Shaping an antibody Fv against a DUF2949 protein

Our target is a DUF2949 domain-containing protein from Cyanobacteriota: MSTRTKESKFINFLHTEIELTNADIAVALRHKKFDDAPLPMLLWQYGLVNLQQLEQILDWLDEQP

Our starting Fv, numbered sequentially along each chain, is: VH: QVQLVQSGAEVKKPGSSVKVSCKASGGTSSSYVLSWVRQAPGQGLEWMGWIIARYGITNYAQKFQGRVIITADESSNTAYMELNSLKSEDTAVYYCAKEGPPDSDPLDYTPSDPWGIWGQGTMVTVSS VL: DIVLTQTPLSLPVSLGDQASISCRSSQSVVFGNGDTSLHWYLQKPGQSPKLLIYKVSNRESGVPDRFSGSGSGTDFTLKISRVEAEDLGVYFCSQMSYSLHLTFGAGTKLELK

Every structure and binding effect here is a model prediction, and none is an experimental finding.

We begin with the starting design as the reference and change heavy-chain Y to P at position 55, heavy-chain T to I at 110 and light-chain N to E at 33. This variant is predicted to bind worse. Neither design settles into a reliable pose, so contacts cannot tell us why.

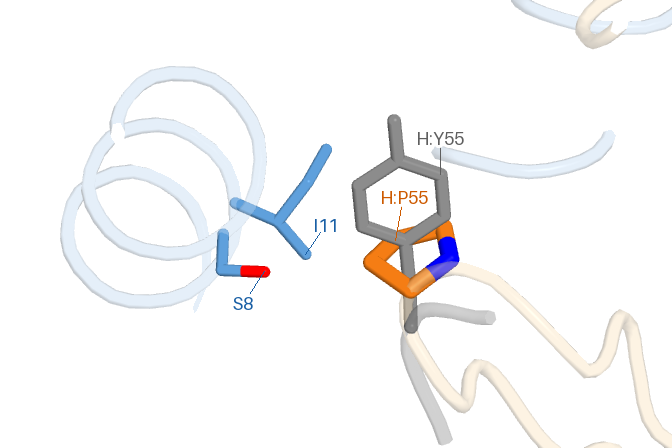
Heavy-chain Y to P at 55 near target S8 and I11, overlaid on the new pose, with old side chains gray, new ones orange and target residues blue. Dashes in these pictures mark polar contacts in a single prediction; the text goes by what most predictions agree on, which may be fewer bonds.

Next come heavy-chain P to L at position 111 and light-chain L to I at 100. These are predicted to be detrimental to binding. Both CDR3 positions stay nonpolar, but the pose remains uncertain.

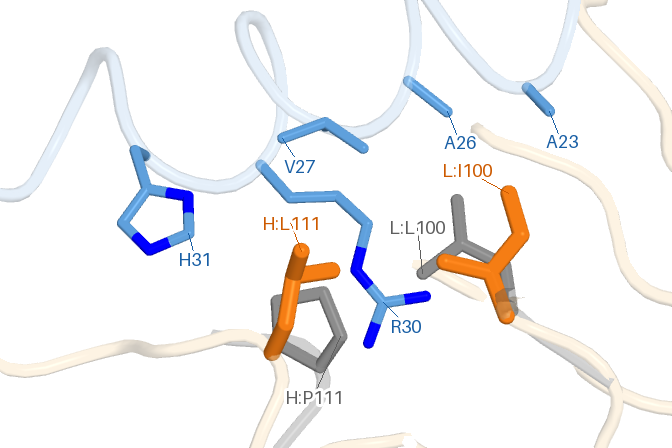
Heavy-chain P to L at 111 and light-chain L to I at 100, overlaid near target V27, R30 and H31.

Now take heavy-chain Y to E at position 32 and P to D at 111. Against the reference, this pair likely loses on binding. It trades two rings for acids, again with no dependable interface to inspect.

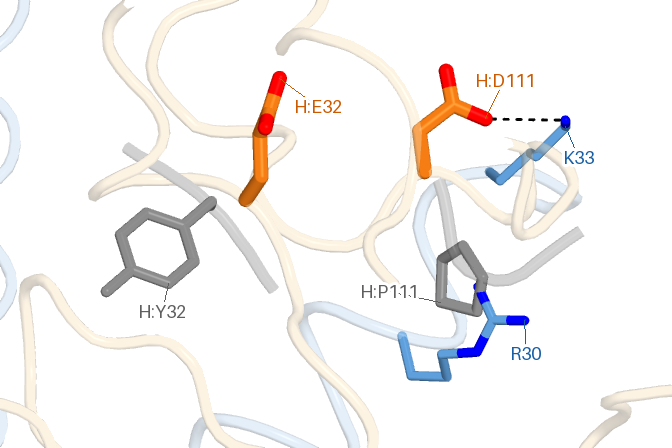
Heavy-chain Y to E at 32 and P to D at 111, overlaid near target R30 and K33.

Step four changes heavy-chain V to I at position 33 and Y to H at 55. Predicted binding moves neither up nor down. We do get a pose: I33, in CDR-H1, rests against target W44 and L51, while H55, in CDR-H2, hydrogen-bonds to target E55 and D59 and touches L58. These plausible contacts bring no clear gain, so the reference stays.

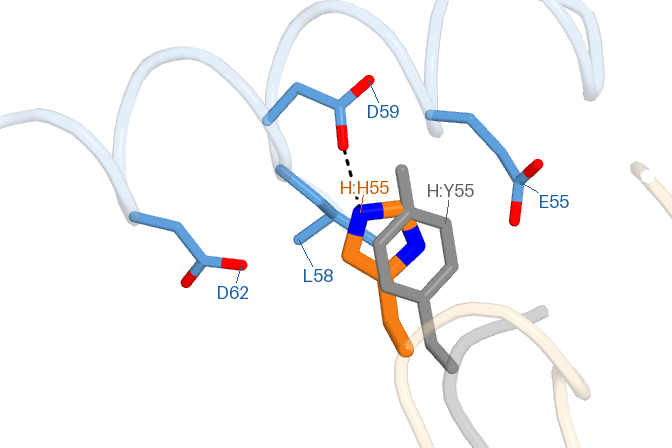
Heavy-chain Y to H at 55, with target E55, L58, D59 and D62.

We then set heavy-chain I to V at position 57 and D to G at 108 against the reference, and the computed binding is inferior. Both side chains shrink, but without a trustworthy pose the cause is open.

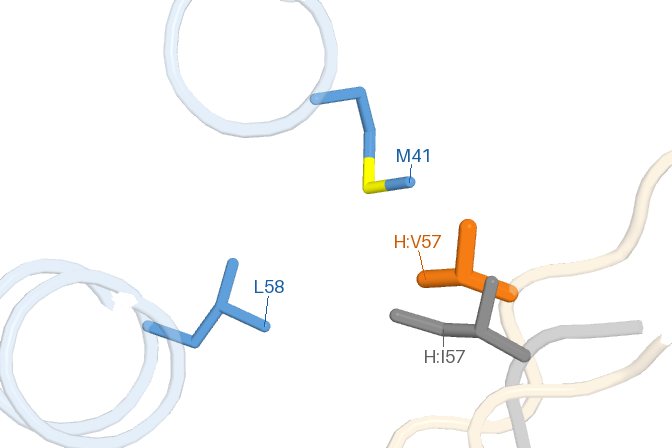
Heavy-chain I to V at 57, with target M41 and L58.

With heavy-chain S to T at position 31 and light-chain N to H at 33, the variant is expected to bind worse. These CDR1 changes also leave the placement unresolved.

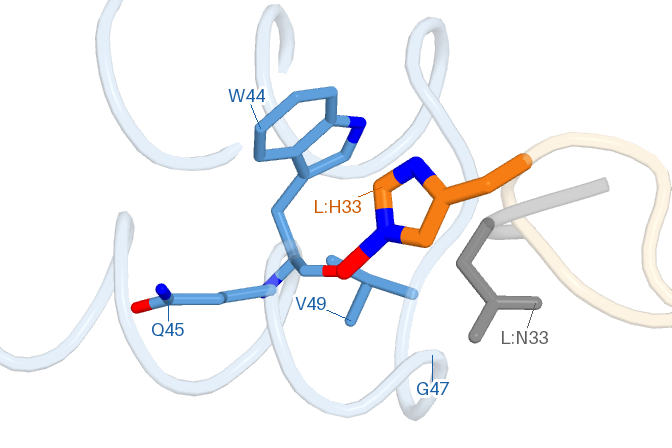
Light-chain N to H at 33, overlaid near target W44, Q45, G47 and V49.

Step seven changes heavy-chain W to L at position 50 and Y to D at 55. This is predicted to benefit binding, and it becomes the reference. A pose emerges in which L50 has no lasting target contact and D55 lies against target E55. Neighboring acids should repel, so these contacts hardly explain the gain. Perhaps shedding aromatic bulk lets CDR-H2 settle, but we cannot credit either change alone.

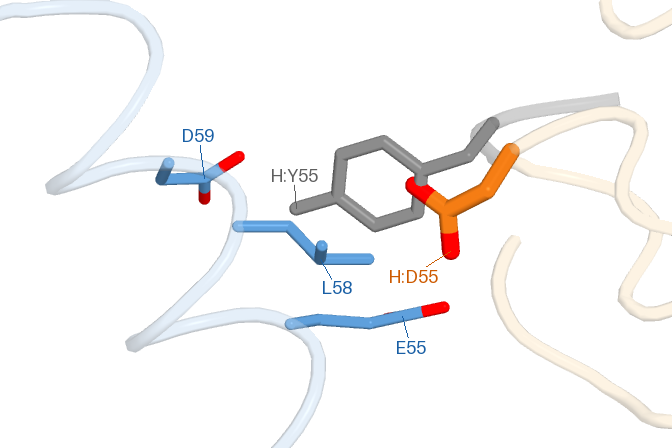
Heavy-chain Y to D at 55, with target E55, L58 and D59.

From there, we try heavy-chain S to L at position 31 and light-chain F to W at 31. The pair likely loses on binding by a wide margin. In the reference, the serine hydrogen-bonds to target E55 and the phenylalanine lies across target Q45, Y46 and G47. Leucine cannot make that bond, tryptophan may be too large, and the pose becomes unreliable.

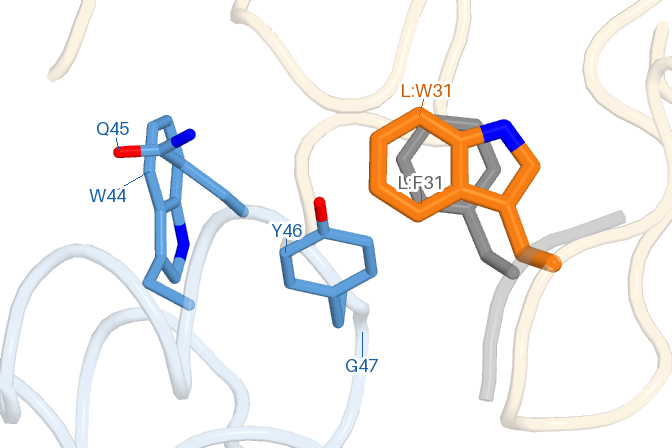
Light-chain F to W at 31, with target W44, Q45, Y46 and G47.

Next are heavy-chain P to A at position 111 and light-chain F to H at 31. Predicted binding falls sharply. The proline had nestled against target W44 and Q45, on the helix the phenylalanine also touches. A smaller residue and a more polar ring probably cover that surface less well, and no clear pose survives.

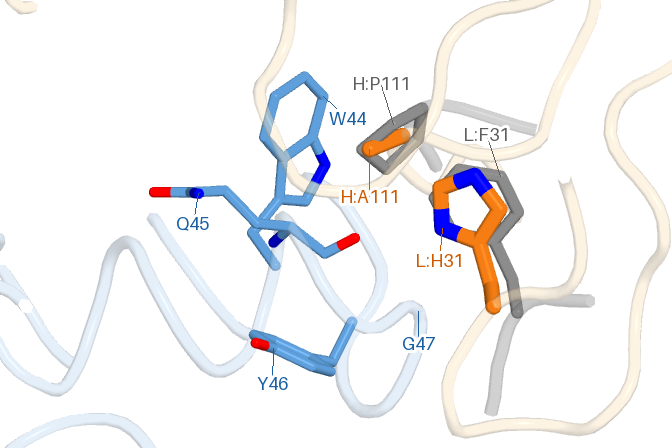
Light-chain F to H at 31 and heavy-chain P to A at 111, with target W44 through G47.

Step ten combines heavy-chain I to N at position 52, heavy-chain D to E at 108 and light-chain L to P at 100. Computed binding is far inferior. I52 had met target M41 and W44, L100 had met target W44 and Q45, and D108 only grazed target N50. The pose is now uncertain, plausibly because the tryptophan's nonpolar partners are disturbed.

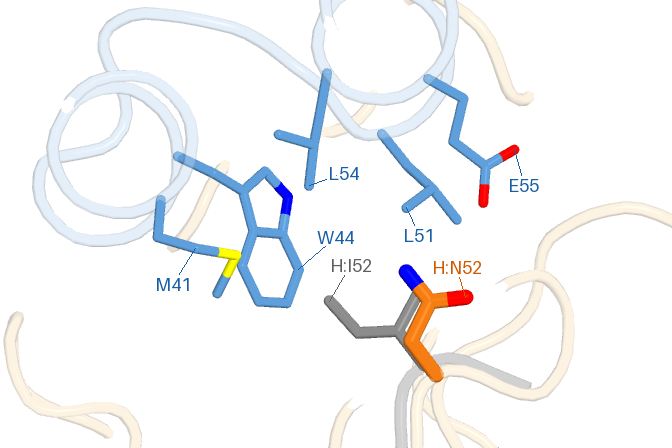
Heavy-chain I to N at 52, overlaid on the earlier pose near target M41, W44 and L51.

Now we change heavy-chain L to T at position 107, heavy-chain P to Y at 111 and light-chain L to H at 100. The variant is predicted to bind far worse. L107 had leaned on target Q52 and made a backbone hydrogen bond with target N50. The other two had touched target W44 and Q45, where bulkier, more polar rings may fit poorly. The model cannot place this variant reliably.

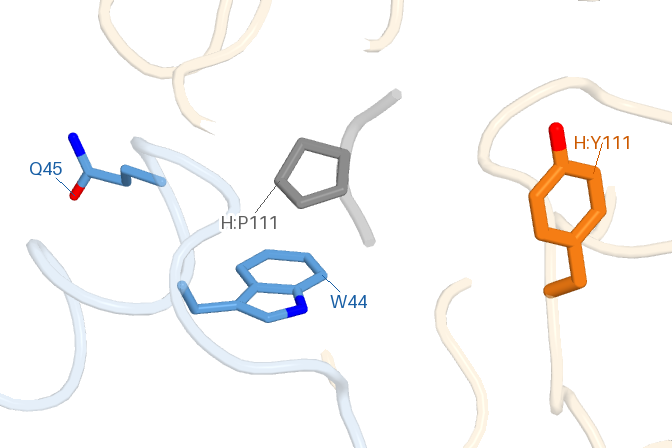
Heavy-chain P to Y at 111, overlaid on the earlier pose near target W44 and Q45.

Step twelve changes heavy-chain E to G at position 99, D to N at 103 and D to T at 108. These are predicted to be highly beneficial, and the variant becomes the reference. Direct contacts change little: position 99 gives up a faint touch on target W44, 103 still has no stable contact, and 108 still skims target N50. Heavy-chain Y109, however, now rests on target W44. Removing these acids may let CDR-H3 seat better and ease repulsion near an acidic target helix, though we cannot separate their contributions.

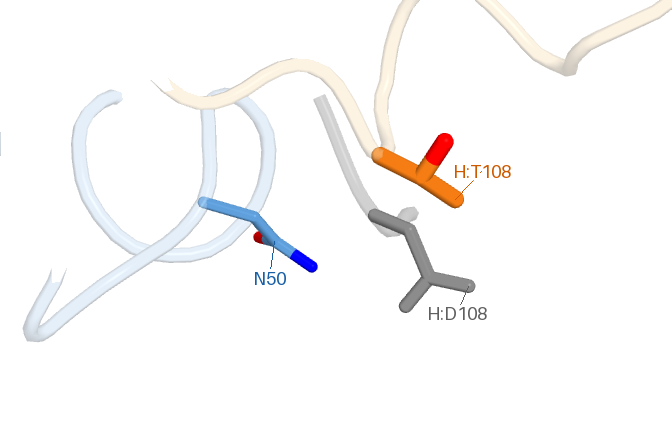
Heavy-chain D to T at 108, with target N50.

Against this reference, heavy-chain R to H at position 54, L to I at 107 and T to I at 110 likely lose heavily on binding. Position 107 keeps its backbone bonds to target L51 and Q52, and 110 still touches target N50. But the shorter, mostly neutral histidine loses the arginine's salt bridges to target E55 and D59, making it the leading suspect. The pose also shifts, parting heavy-chain D55 from target E55 and light-chain F31 from target G47.

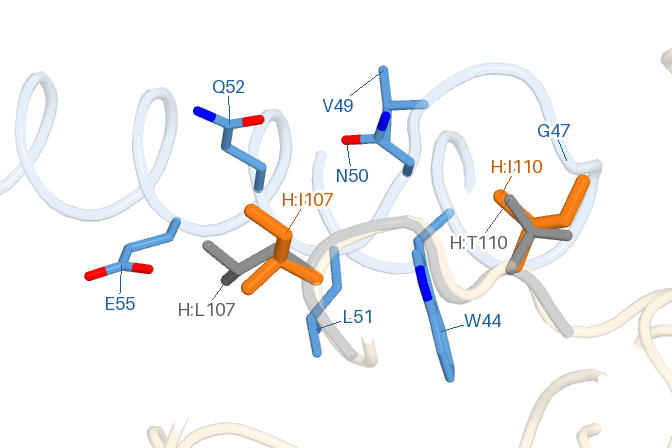
Heavy-chain L to I at 107 and T to I at 110, with target W44, N50, L51 and Q52.

We turn to heavy-chain S to N at position 31, light-chain F to L at 31 and light-chain Y to F at 98. Predicted binding goes down. The asparagine lacks the serine's hydrogen bond to target E55, and the leucine reaches target Y46 but misses Q45 and G47. Position 98 keeps its backbone bond to target Q45 and its contact with Y46. Light-chain N33 gains hydrogen bonds to the backbone of target Y46 and G47, apparently too little to compensate.

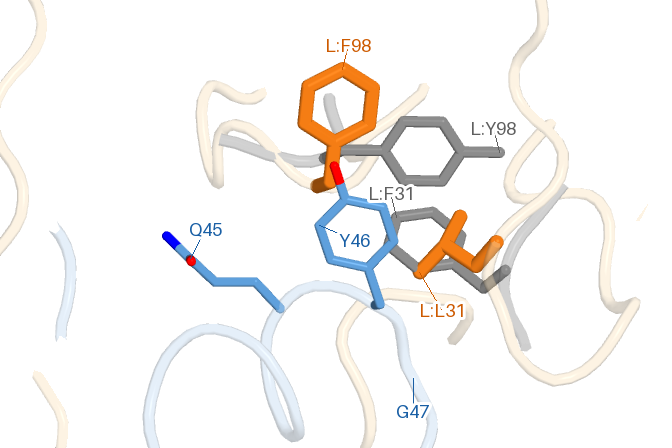
Light-chain F to L at 31 and Y to F at 98, with target Q45, Y46 and G47.

Heavy-chain S to N at position 31 returns, now with heavy-chain T to L at 110. Computed binding is far inferior, and no firm pose remains. The serine's bond to target E55 is again at stake, and leucine may crowd target N50, where the threonine sat.

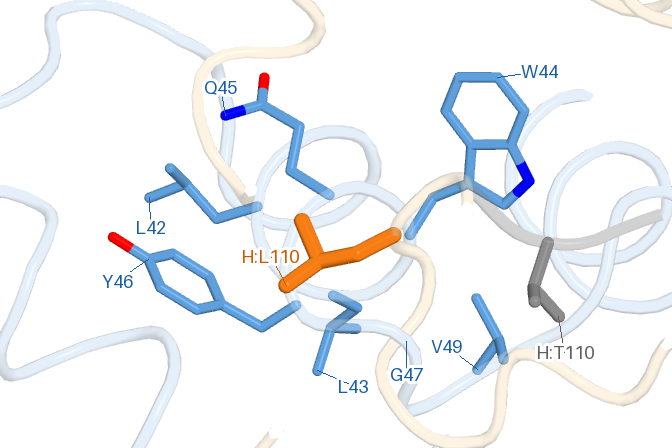
Heavy-chain T to L at 110, overlaid on the earlier pose near target W44, G47 and V49.

With heavy-chain T to D at position 108 and light-chain F to Y at 31, the variant is expected to bind far worse. We have restored an acid near target N50 and added a hydroxyl to the ring covering target Q45 through G47. Either could account for the pose becoming uncertain.

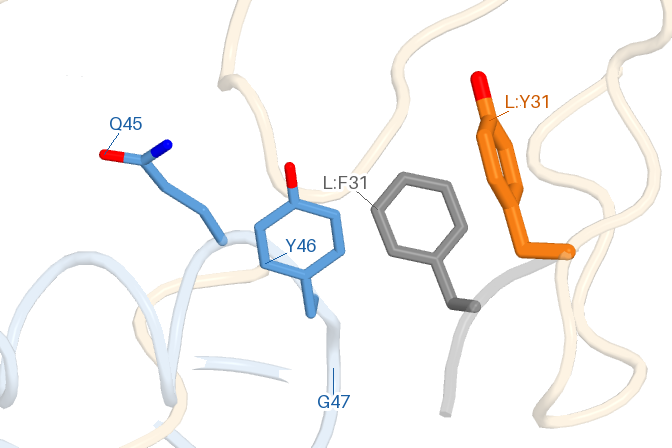
Light-chain F to Y at 31, overlaid on the earlier pose near target Q45, Y46 and G47.

Next, heavy-chain Y to K at position 32 accompanies light-chain F to L at 31. This is predicted to be detrimental to binding. Position 32 only brushes target L51 either way. The leucine again keeps just target Y46, while light-chain N33 gains contact with target G47. The repetition suggests that a broad, flat ring suits this spot better.

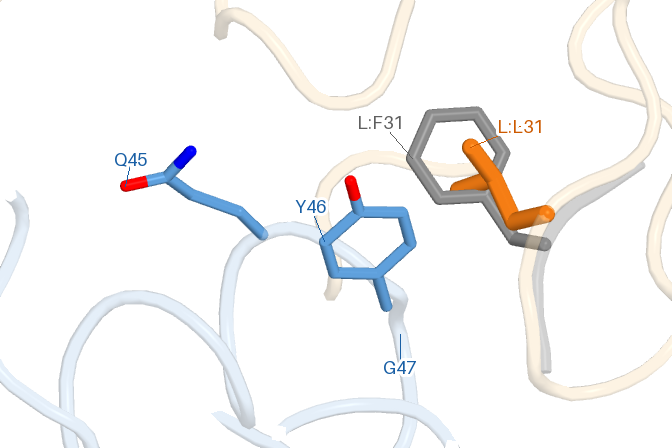
Light-chain F to L at 31, with target Q45, Y46 and G47.

Step eighteen changes heavy-chain I to V at position 57 and light-chain Y to L at 98. The pair likely loses on binding. The shorter valine scarcely reaches target M41, while position 98 retains its contacts with target Q45 and Y46. Light-chain N33 replaces F31 against target G47. Thinner nonpolar contact is a plausible cause.

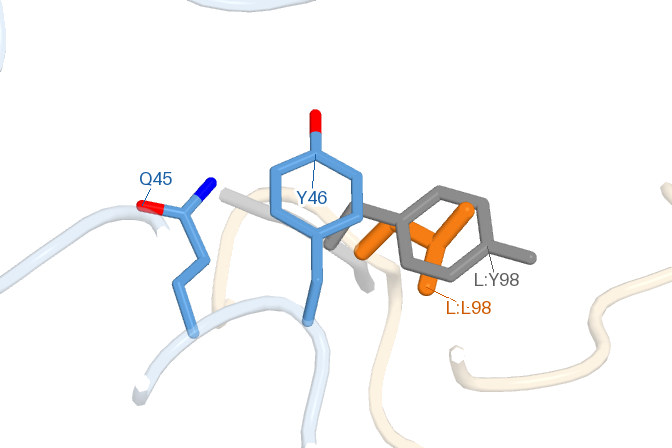
Light-chain Y to L at 98, with target Q45 and Y46.

The best design overall is therefore the one from step twelve, carrying heavy-chain L50, D55, G99, N103 and T108 with the original light chain. It is predicted to bind far better than the start, with moderate confidence in its interface.

Its sequence is: VH: QVQLVQSGAEVKKPGSSVKVSCKASGGTSSSYVLSWVRQAPGQGLEWMGLIIARDGITNYAQKFQGRVIITADESSNTAYMELNSLKSEDTAVYYCAKGGPPNSDPLTYTPSDPWGIWGQGTMVTVSS VL: DIVLTQTPLSLPVSLGDQASISCRSSQSVVFGNGDTSLHWYLQKPGQSPKLLIYKVSNRESGVPDRFSGSGSGTDFTLKISRVEAEDLGVYFCSQMSYSLHLTFGAGTKLELK

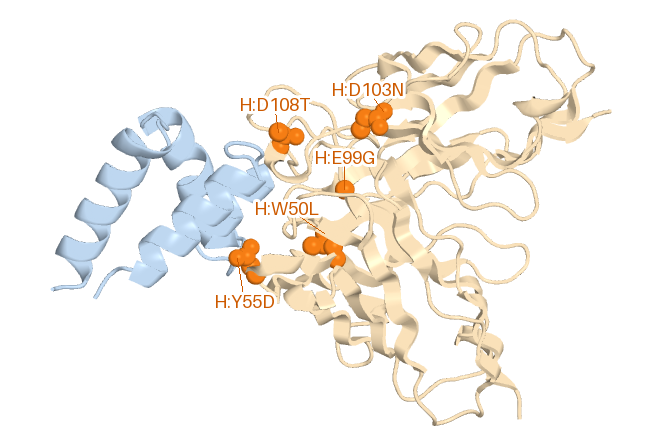
The whole final complex, target pale blue and binder pale orange, with side chains that differ from the start as orange spheres.

So what does this target want? The predictions favor nonpolar side chains around target W44, supplied by heavy-chain V33, I52, Y109 and P111 and light-chain L100, with heavy-chain I57 reaching target M41. Target Q45 through G47 appears to prefer phenylalanine at light-chain 31. At the acidic patch of target E55 and D59, the predictions favor arginine at heavy-chain 54 and a small hydrogen-bonding serine at heavy-chain 31. Backbone hydrogen bonds complete the fit, from heavy-chain L107 and Y109 around target L51 and Q52, and from light-chain G32, N33 and Y98 along target Q45 through G47.

They also favor smaller residues at heavy-chain 50 and 55 together, and a less acidic CDR-H3. They caution against polar or bulky replacements around target W44, larger residues at heavy-chain 110 and losing the salt bridges. Since every change came with others, each single-position preference remains an inference.